# Fitting a minibinder to a 2'-5' RNA ligase family protein

A site rich in both arginines and aromatic rings poses a double problem: a binder must cover nonpolar surface while leaving charged groups with polar partners or access to water. The target here, a 2'-5' RNA ligase family protein from Microbacterium, presents such a site to a 69-residue minibinder. Every structure and outcome below is computed, and none rests on a measurement.

Target sequence: MSTNVESWVPGLGSRKDGGVISVEVLPDAATDALARAAWQRLIDAGLPSAGRHTGESNRPHITVAVRDSPDLDKLADLADLLPLTLRLGGVLLFPRSGQAVVSWQVIVTAPLAEFHRRVAAALGPADERYAHTAPDDWTPHVTMARRVRLADLGAAVEAIDLSPHVGEVTGLRIWNATSRTVTTLR

Starting binder: GKRYGDYRYEIYNDYDDFYAYSADLYEIEVYDKNDRAIIAFFLNEEEAEFLKSLTAEEVLKIVLSIMKK

Predicted structure:
């Protein structure tokens, strides 16, 4: 079921034409379960967690590209490149303003880098605000928590309790952040 | 953030905060009396502007009713 913002926000209509699009790959079931368990350990510790988001589309994912209103026609063929090996490494932090995003690092293997390049080519150049998803600039990750205070980082890292792991990316989807809808490609 | 009863919330503009990970533009987080985040939603710009126009009581009634569904 797509998330329909109209059903809970009075006076707003649907805005499905275009929007800010995230192309995402999805981990296999076992890796998904590990990520969700880490999300829950963060919740149980009283810390920020990606698991607190209540939408039906909320699940562990890896963002491959972000674009404003792209042509999506060429992405269907890229779904046939999956599955690919998924290698998860250490903790990756994105610090800013006394806080950080805490994430599980995705190791960029040659096949994953090629898949990412093919997606970027199919979508064309990114807007400057999304340039961090370009080839050679991409830092793939599975988000664990946003807005973790720097003083809480030790507790957050302990709570996620994640080890290096090998699984697969098996799914491909489009998240439309403007309409808050999902289109599944694989 | 704004408060009503035992709850408070913040509406964040995620575009400027964390460039590395998301197409998501805005987020609302609701906190209980112990300042623990209990629910979060992503919002588009129209939704964020709409909620910012409401009182804290109105926002929390809407958001908490969603949680119960």
């Amino acid at each position: 079921m797509s998330t329909n913002v109209e059903s809970w926000v009075p006076g707003l209509g649907s805005r499905k034409d275009g929007g800010v699009i995230s192309v995402e790959v999805l981990p296999d079931a076992a890796t998904d379960a590990l990520a969700r368990a880490a999300w829950q350990r963060l919740i149980d510790a009283g810390l920020p967690s990606a698991g607190r988001h209540t939408g039906e589309s909320n699940r562990p994912h890896i963002t491959v590209a972000v674009r404003d209103s792209p042509d999506l026609d060429k992405l269907a063929d890229l779904a046939d490149l999956l599955p690919l090996t998924l290698r998860l490494g250490g903790v990756l932090l994105f610090p800013r303003s006394g806080q950080a995003v805490v994430s599980w690092q995705v190791i960029v293997t040659a096949p994953l880098a090629e898949f990412h390049r093919r997606v970027a080519a199919a979508l064309g150049p990114a807007d400057e605000r999304y340039a961090h998803t370009a080839p050679d600039d991409w830092t793939p990750h599975v988000t664990m928590a946003r807005r973790v205070r720097l003083a809480d980082l030790g507790a957050a890292v302990e709570a996620i309790d994640l080890s290096p792991h090998v699984g697969e990316v098996t799914g491909l989807r489009i998240w439309n952040a403007t309409s808050r809808t999902v289109t599944t490609l694989r | 953030g704004k408060r009503y009863g035992d709850y408070r919330y913040e509406i964040y503009n995620d575009y400027d905060d964390f460039y590395a990970y998301s197409a998501d533009l805005y987020e609302i987080e609701v906190y209980d009396k112990n300042d623990r985040a209990i629910i979060a939603f992503f919002l588009n710009e129209e939704e964020a502007e709409f909620l910012k126009s409401l009182t804290a009581e109105e926002v929390l009634k809407i958001v908490l009713s969603i949680m119960k569904k």

Each trial makes its replacements in the current lead, the best binder so far, and is judged against it.

## Trial 1: D16P, Y21A and E27Q

In the starting binder, D16 makes a backbone hydrogen bond to target R96, and Y21 lies against target H141 while its backbone bonds to target T63. Binder E27 hydrogen-bonds to target H53 and forms salt bridges with target R146 and R147.

The variant is predicted to bind worse and is dropped. P16 and A21 only graze the target, and Q27 makes hydrogen bonds but no salt bridges. Losing the ring or the charge could explain the decline.

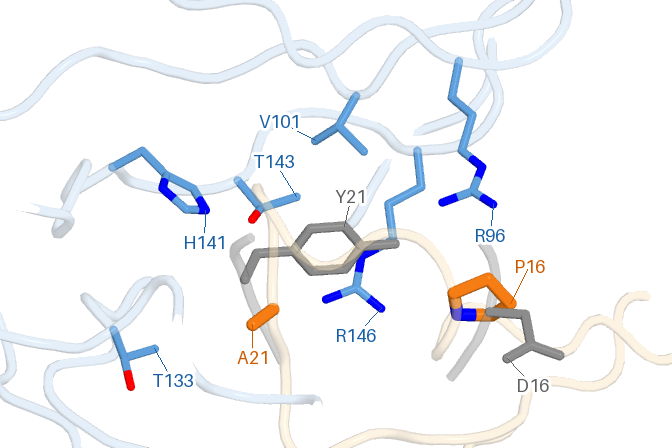
Y21A and D16P, with old side chains gray, new ones orange, and target residues including R96, T133 and H141 blue. Only one of the repeated predictions is pictured each time, with dashes for its possible hydrogen bonds; some don't hold up in repeat predictions, and the text doesn't count them.

## Trial 2: Y15R, F18P, A20S and F50Y

In the binder's loop, Y15 rests on target R129, F18 on target A100 and V101, and A20 brushes target H132. In its first helix, F50 covers target V9 and P10.

Computed binding goes up sharply, making this the current lead. The binder shifts position and forms backbone hydrogen bonds from R15 to target R129, and from P18 and S20 to target H132. Y50 meets target L12, and the unchanged Y21 settles against target T63 and W138. A better-seated loop is a plausible cause, though no single replacement can take the credit.

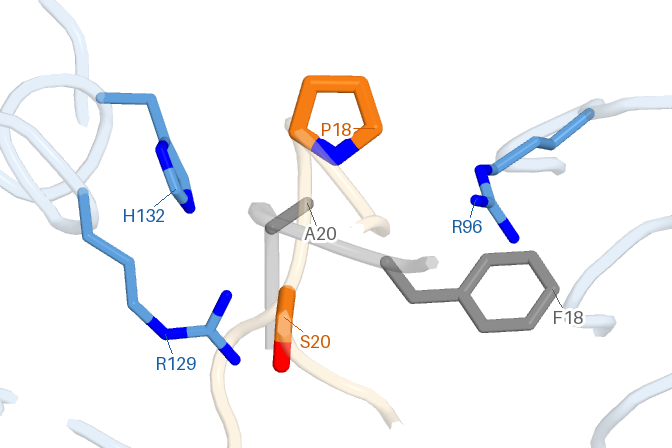
F18P and A20S near target R96, R129 and H132, with the old binder laid onto the new pose.

## Trial 3: P18G and E47M

Binder P18 bonds through its backbone to target H132. E47, in the first helix, hydrogen-bonds to target W8 and pairs with target R180.

The prediction is essentially unchanged, so the current lead stays. G18 keeps little contact, while M47 spreads over target V5, W8, L12 and R180. Added nonpolar contact may offset the lost polar bonds.

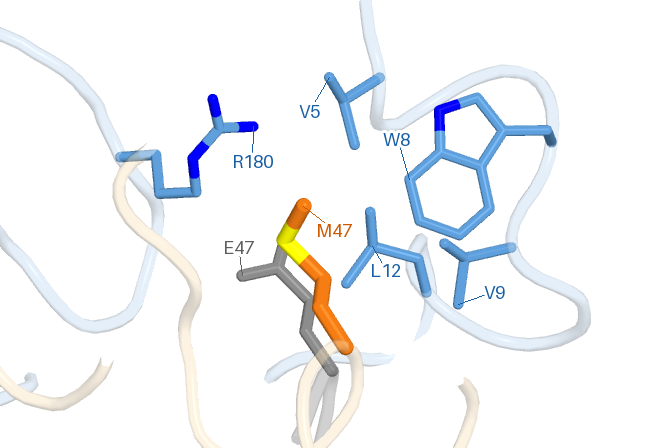
E47M among target V5, W8, L12 and R180.

## Trial 4: D14L and I28M

The binder's loop residue D14 forms salt bridges with target R129 and R146. I28, on the third strand, has no lasting target contact.

This pair comes out ahead in the prediction and is carried forward. L14 merely skims target R147, but M28 reaches target W8, and binder Y21 gains a hydrogen bond to the backbone of target H132. Flexible methionine fits well against an indole ring, which may help outweigh the lost salt bridges.

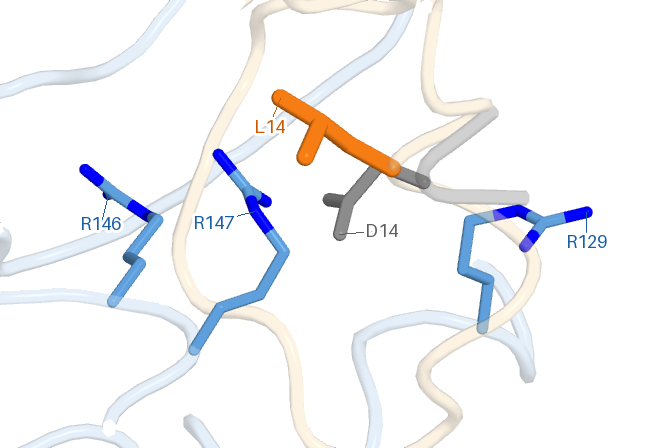
D14L beside target R129, R146 and R147.

## Trial 5: F42M, E47Y and Y50I

F42, on the binder's fourth strand, leans on target H53 and R146. E47 hydrogen-bonds to target W8 and G11, while Y50 touches target T3 and W8 and bonds to the backbone of target N4 and V5.

Computed binding goes down, and the replacements are discarded. M42 still meets target H53 and Y47 lies along target R180, but I50 loses steady contact. Binder M28 and F41 also leave target W8, suggesting a looser hold on the target's N-terminal segment.

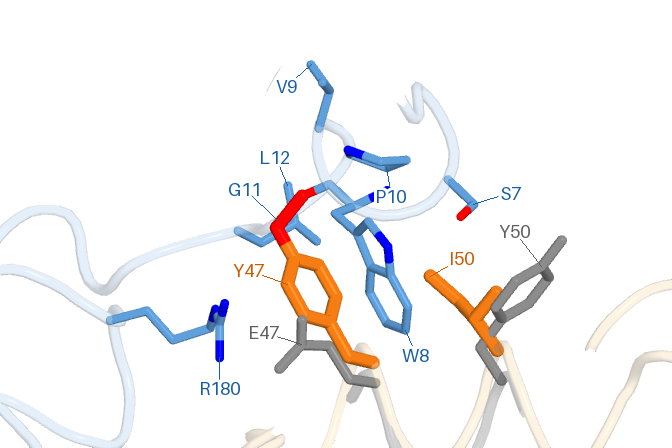
E47Y and Y50I with target S7 through L12 and R180.

## Trial 6: D24W, E29D and L43Q

Binder D24, in the loop, hydrogen-bonds to target W175 and pairs with target R180. On the strands, E29 pairs with target R147 and L43 touches target W8.

The result is expected to be a weaker binder and is set aside. D29 and Q43 keep their partners, whereas W24 lies against target W175, A177 and R180 without the former polar bonds. Their loss is a likely cost.

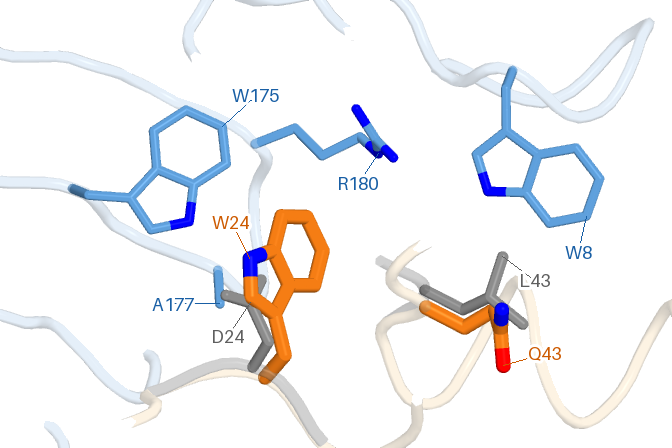
D24W and L43Q with target W8, W175, A177 and R180.

## Trial 7: D17E and L60I

In the binder's loop, D17 rests against target R96; L60, in the second helix, has no regular target partner.

The variant draws level in the prediction and is not kept. I60 stays out of contact, but the longer E17 adds salt bridges to target R146 and R147. These may only repay the cost of stripping water from the charges.

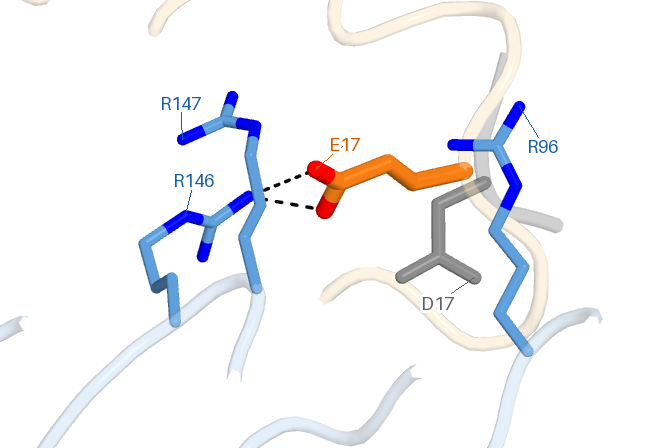
D17E near target R96, R146 and R147.

## Trial 8: I39V and K61D

I39, on the binder's fourth strand, contacts target T54, while K61 in the second helix makes no persistent contact.

Computed binding hardly moves, and the current lead stands. The shorter V39 only brushes target R52 and T54, and D61 remains free. Neither the lost methyl group nor the reversed charge appears to matter much.

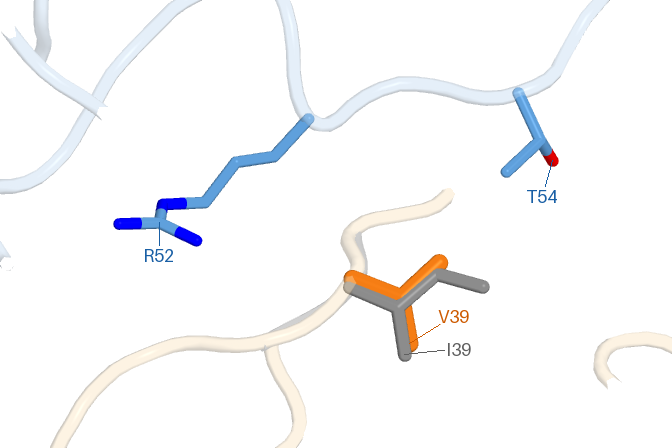
I39V beside target R52 and T54.

## Trial 9: G1S, E29V and A37P

Binder G1 has no stable target contact, E29 forms a salt bridge with target R147, and the backbone of loop residue A37 bonds to target R52.

This design is predicted to bind better and becomes the current lead. P37 keeps the backbone bond and lays its ring against target P48 and R52. V29 gives up the salt bridge, and S1 finds no partner. Proline may help by adding contact and stiffening the loop, although its effect is not isolated.

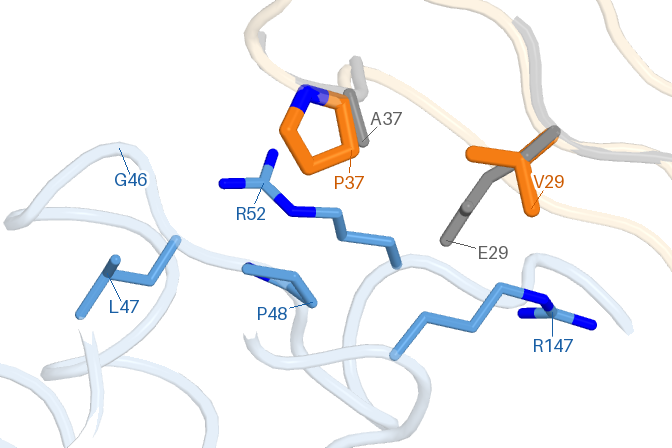
A37P and E29V with target P48, R52 and R147.

## Trial 10: D16W and Y19N

Both binder residues make backbone hydrogen bonds, D16 to target R96 and Y19 to target H132.

In the prediction the pair comes out behind, so neither is retained. W16 preserves its bond, but N19 loses its own and touches target F94 instead. Weaker anchoring of the loop may be responsible.

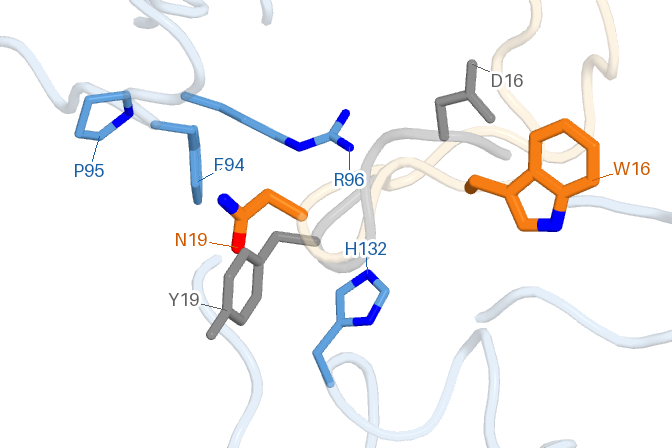
Y19N and D16W near target F94, R96 and H132.

## Trial 11: D17E and S65E

Binder D17 still lies against target R96, and S65, in the second helix, has no consistent contact.

No real change in binding is predicted, and the current lead is kept. E17 reaches target V101 and pairs with target R146, while E65 stays unengaged. Again, an added salt bridge here brings no evident benefit.

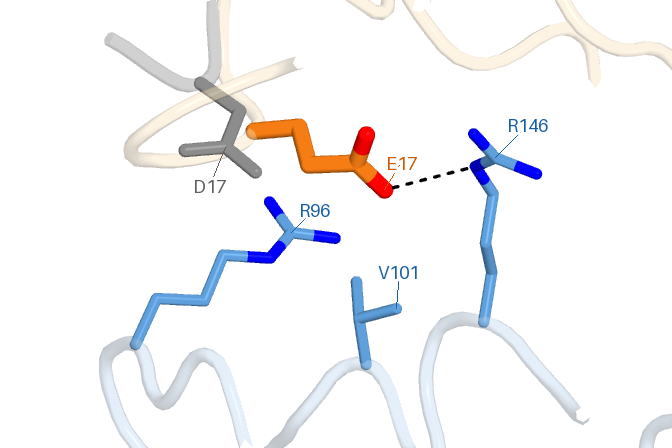
D17E with target R96, V101 and R146.

## Trial 12: D16K and I62E

The backbone of binder D16 bonds to target R96, and I62, in the second helix, sits against target V5 and W8.

Expected binding is about the same, so neither replacement is adopted. K16 lets go of the target, suggesting that the bond at this position is dispensable. E62 still touches target W8, perhaps through its methylene groups.

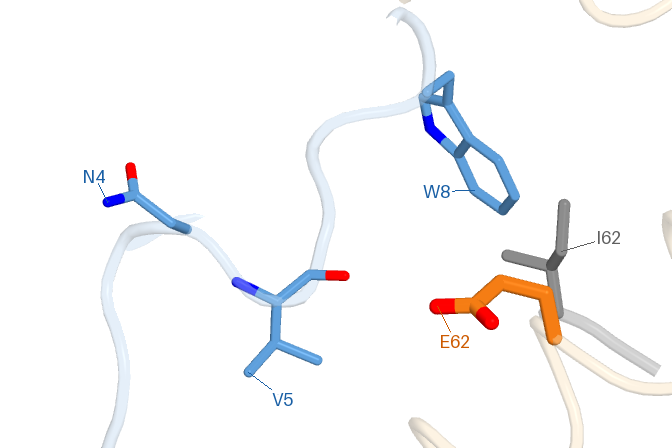
I62E beside target N4, V5 and W8.

## Trial 13: D16W, A23Q and F42H

Binder D16 has its backbone bond to target R96, A23 tucks against target V20 and I21, and F42 lies on target H53.

Computed binding goes down steeply, and the variant is rejected. W16 makes little contact, H42 stays on target H53, and Q23 moves to target S22 and T63. The binder shifts, and its Y19 and S20 lose their bonds to target H132. Glutamine may be too large for alanine's niche, unseating the loop.

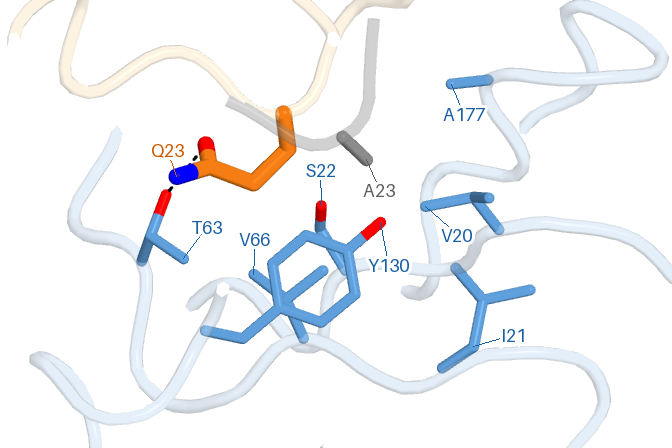
A23Q among target V20, I21, S22 and T63.

## Trial 14: S22M, D24W and F41Y

Binder S22 bonds through its backbone to target Y130, D24 makes polar bonds to target W175 and R180, and F41 covers target W8 and P10.

This combination comes out far behind in the prediction and is abandoned. M22 keeps the backbone bond, Y41 retains only target W8, and W24 again trades polar bonds for bulk. Both trials containing D24W lose ground, which points to a need for aspartate, though the other replacements may deepen the loss here.

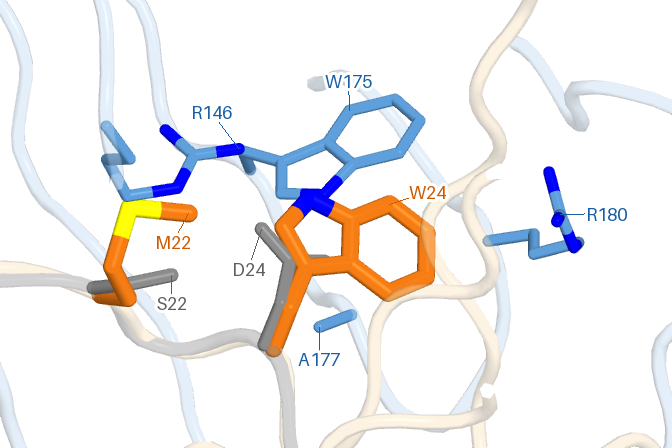
D24W and S22M with target R146, W175, A177 and R180.

## Trial 15: A23L, L43F and Y50I

Binder A23 nestles against target V20 and I21. L43 and Y50 both touch target W8, and Y50 also bonds to the backbone of target N4.

A much weaker binder is expected, and the current lead holds. L23 is displaced to target V66, F43 leaves target W8, and I50 keeps that contact but lacks the hydrogen bond. Polar and nonpolar enlargements of A23 both accompany large losses, so size is a likely problem, though neither was tried alone.

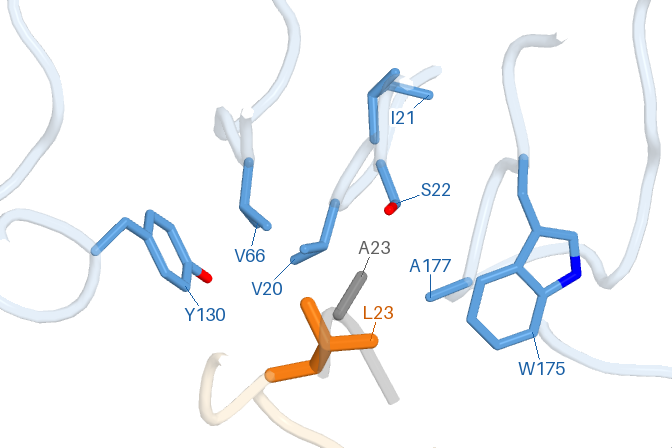
A23L among target V20, I21, V66 and Y130.

## The design with G1S, D14L, Y15R, F18P, A20S, I28M, E29V, A37P and F50Y

The best design combines the replacements of trials 2, 4 and 9. It is predicted to bind far better than the start, with a confidently modelled interface.

Final binder: SKRYGDYRYEIYNLRDDPYSYSADLYEMVVYDKNDRPIIAFFLNEEEAEYLKSLTAEEVLKIVLSIMKK

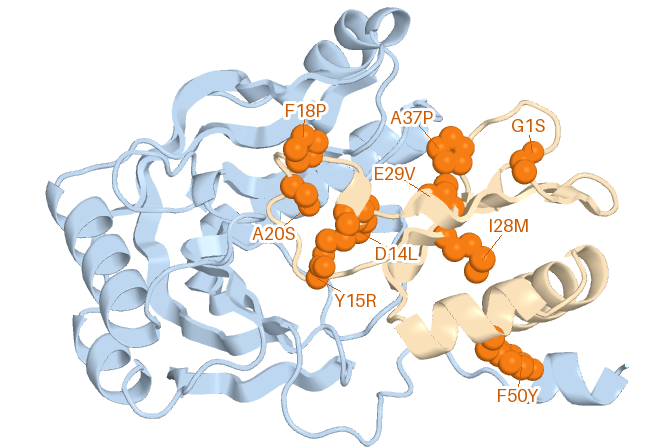
The final complex, with the target pale blue, the binder pale orange and the replaced side chains as orange spheres.

## What this target wants from a binder

Because replacements came in groups, preferences at single positions are inferences. The predictions favor a binder loop whose backbone bonds to target R129, Y130 and H132, as it does with R15, P18, Y19 and S20 in place. That loop does best with aromatic Y21 among target T63, W138 and H141, small A23 against target V20 and I21, and acidic D24 beside target W175 and R180.

On and around the binder's strands, the favored design has acidic E27 at target H53 and R147, P37 against target P48 and R52, the A40 backbone bonded to target R52, and aromatic F42 on target H53. Nonpolar M28, F41, L43 and L51 surround target W8, joined by Y50, which offers both a ring and a hydrogen bond.

The predictions discourage enlarging binder A23, placing tryptophan at 24, and removing the tyrosines at 19, 21 or 50. They also give little reason to match every target arginine with an acid: new salt bridges from binder position 17 leave computed binding level, and it rises in designs that give up those at 14 and 29.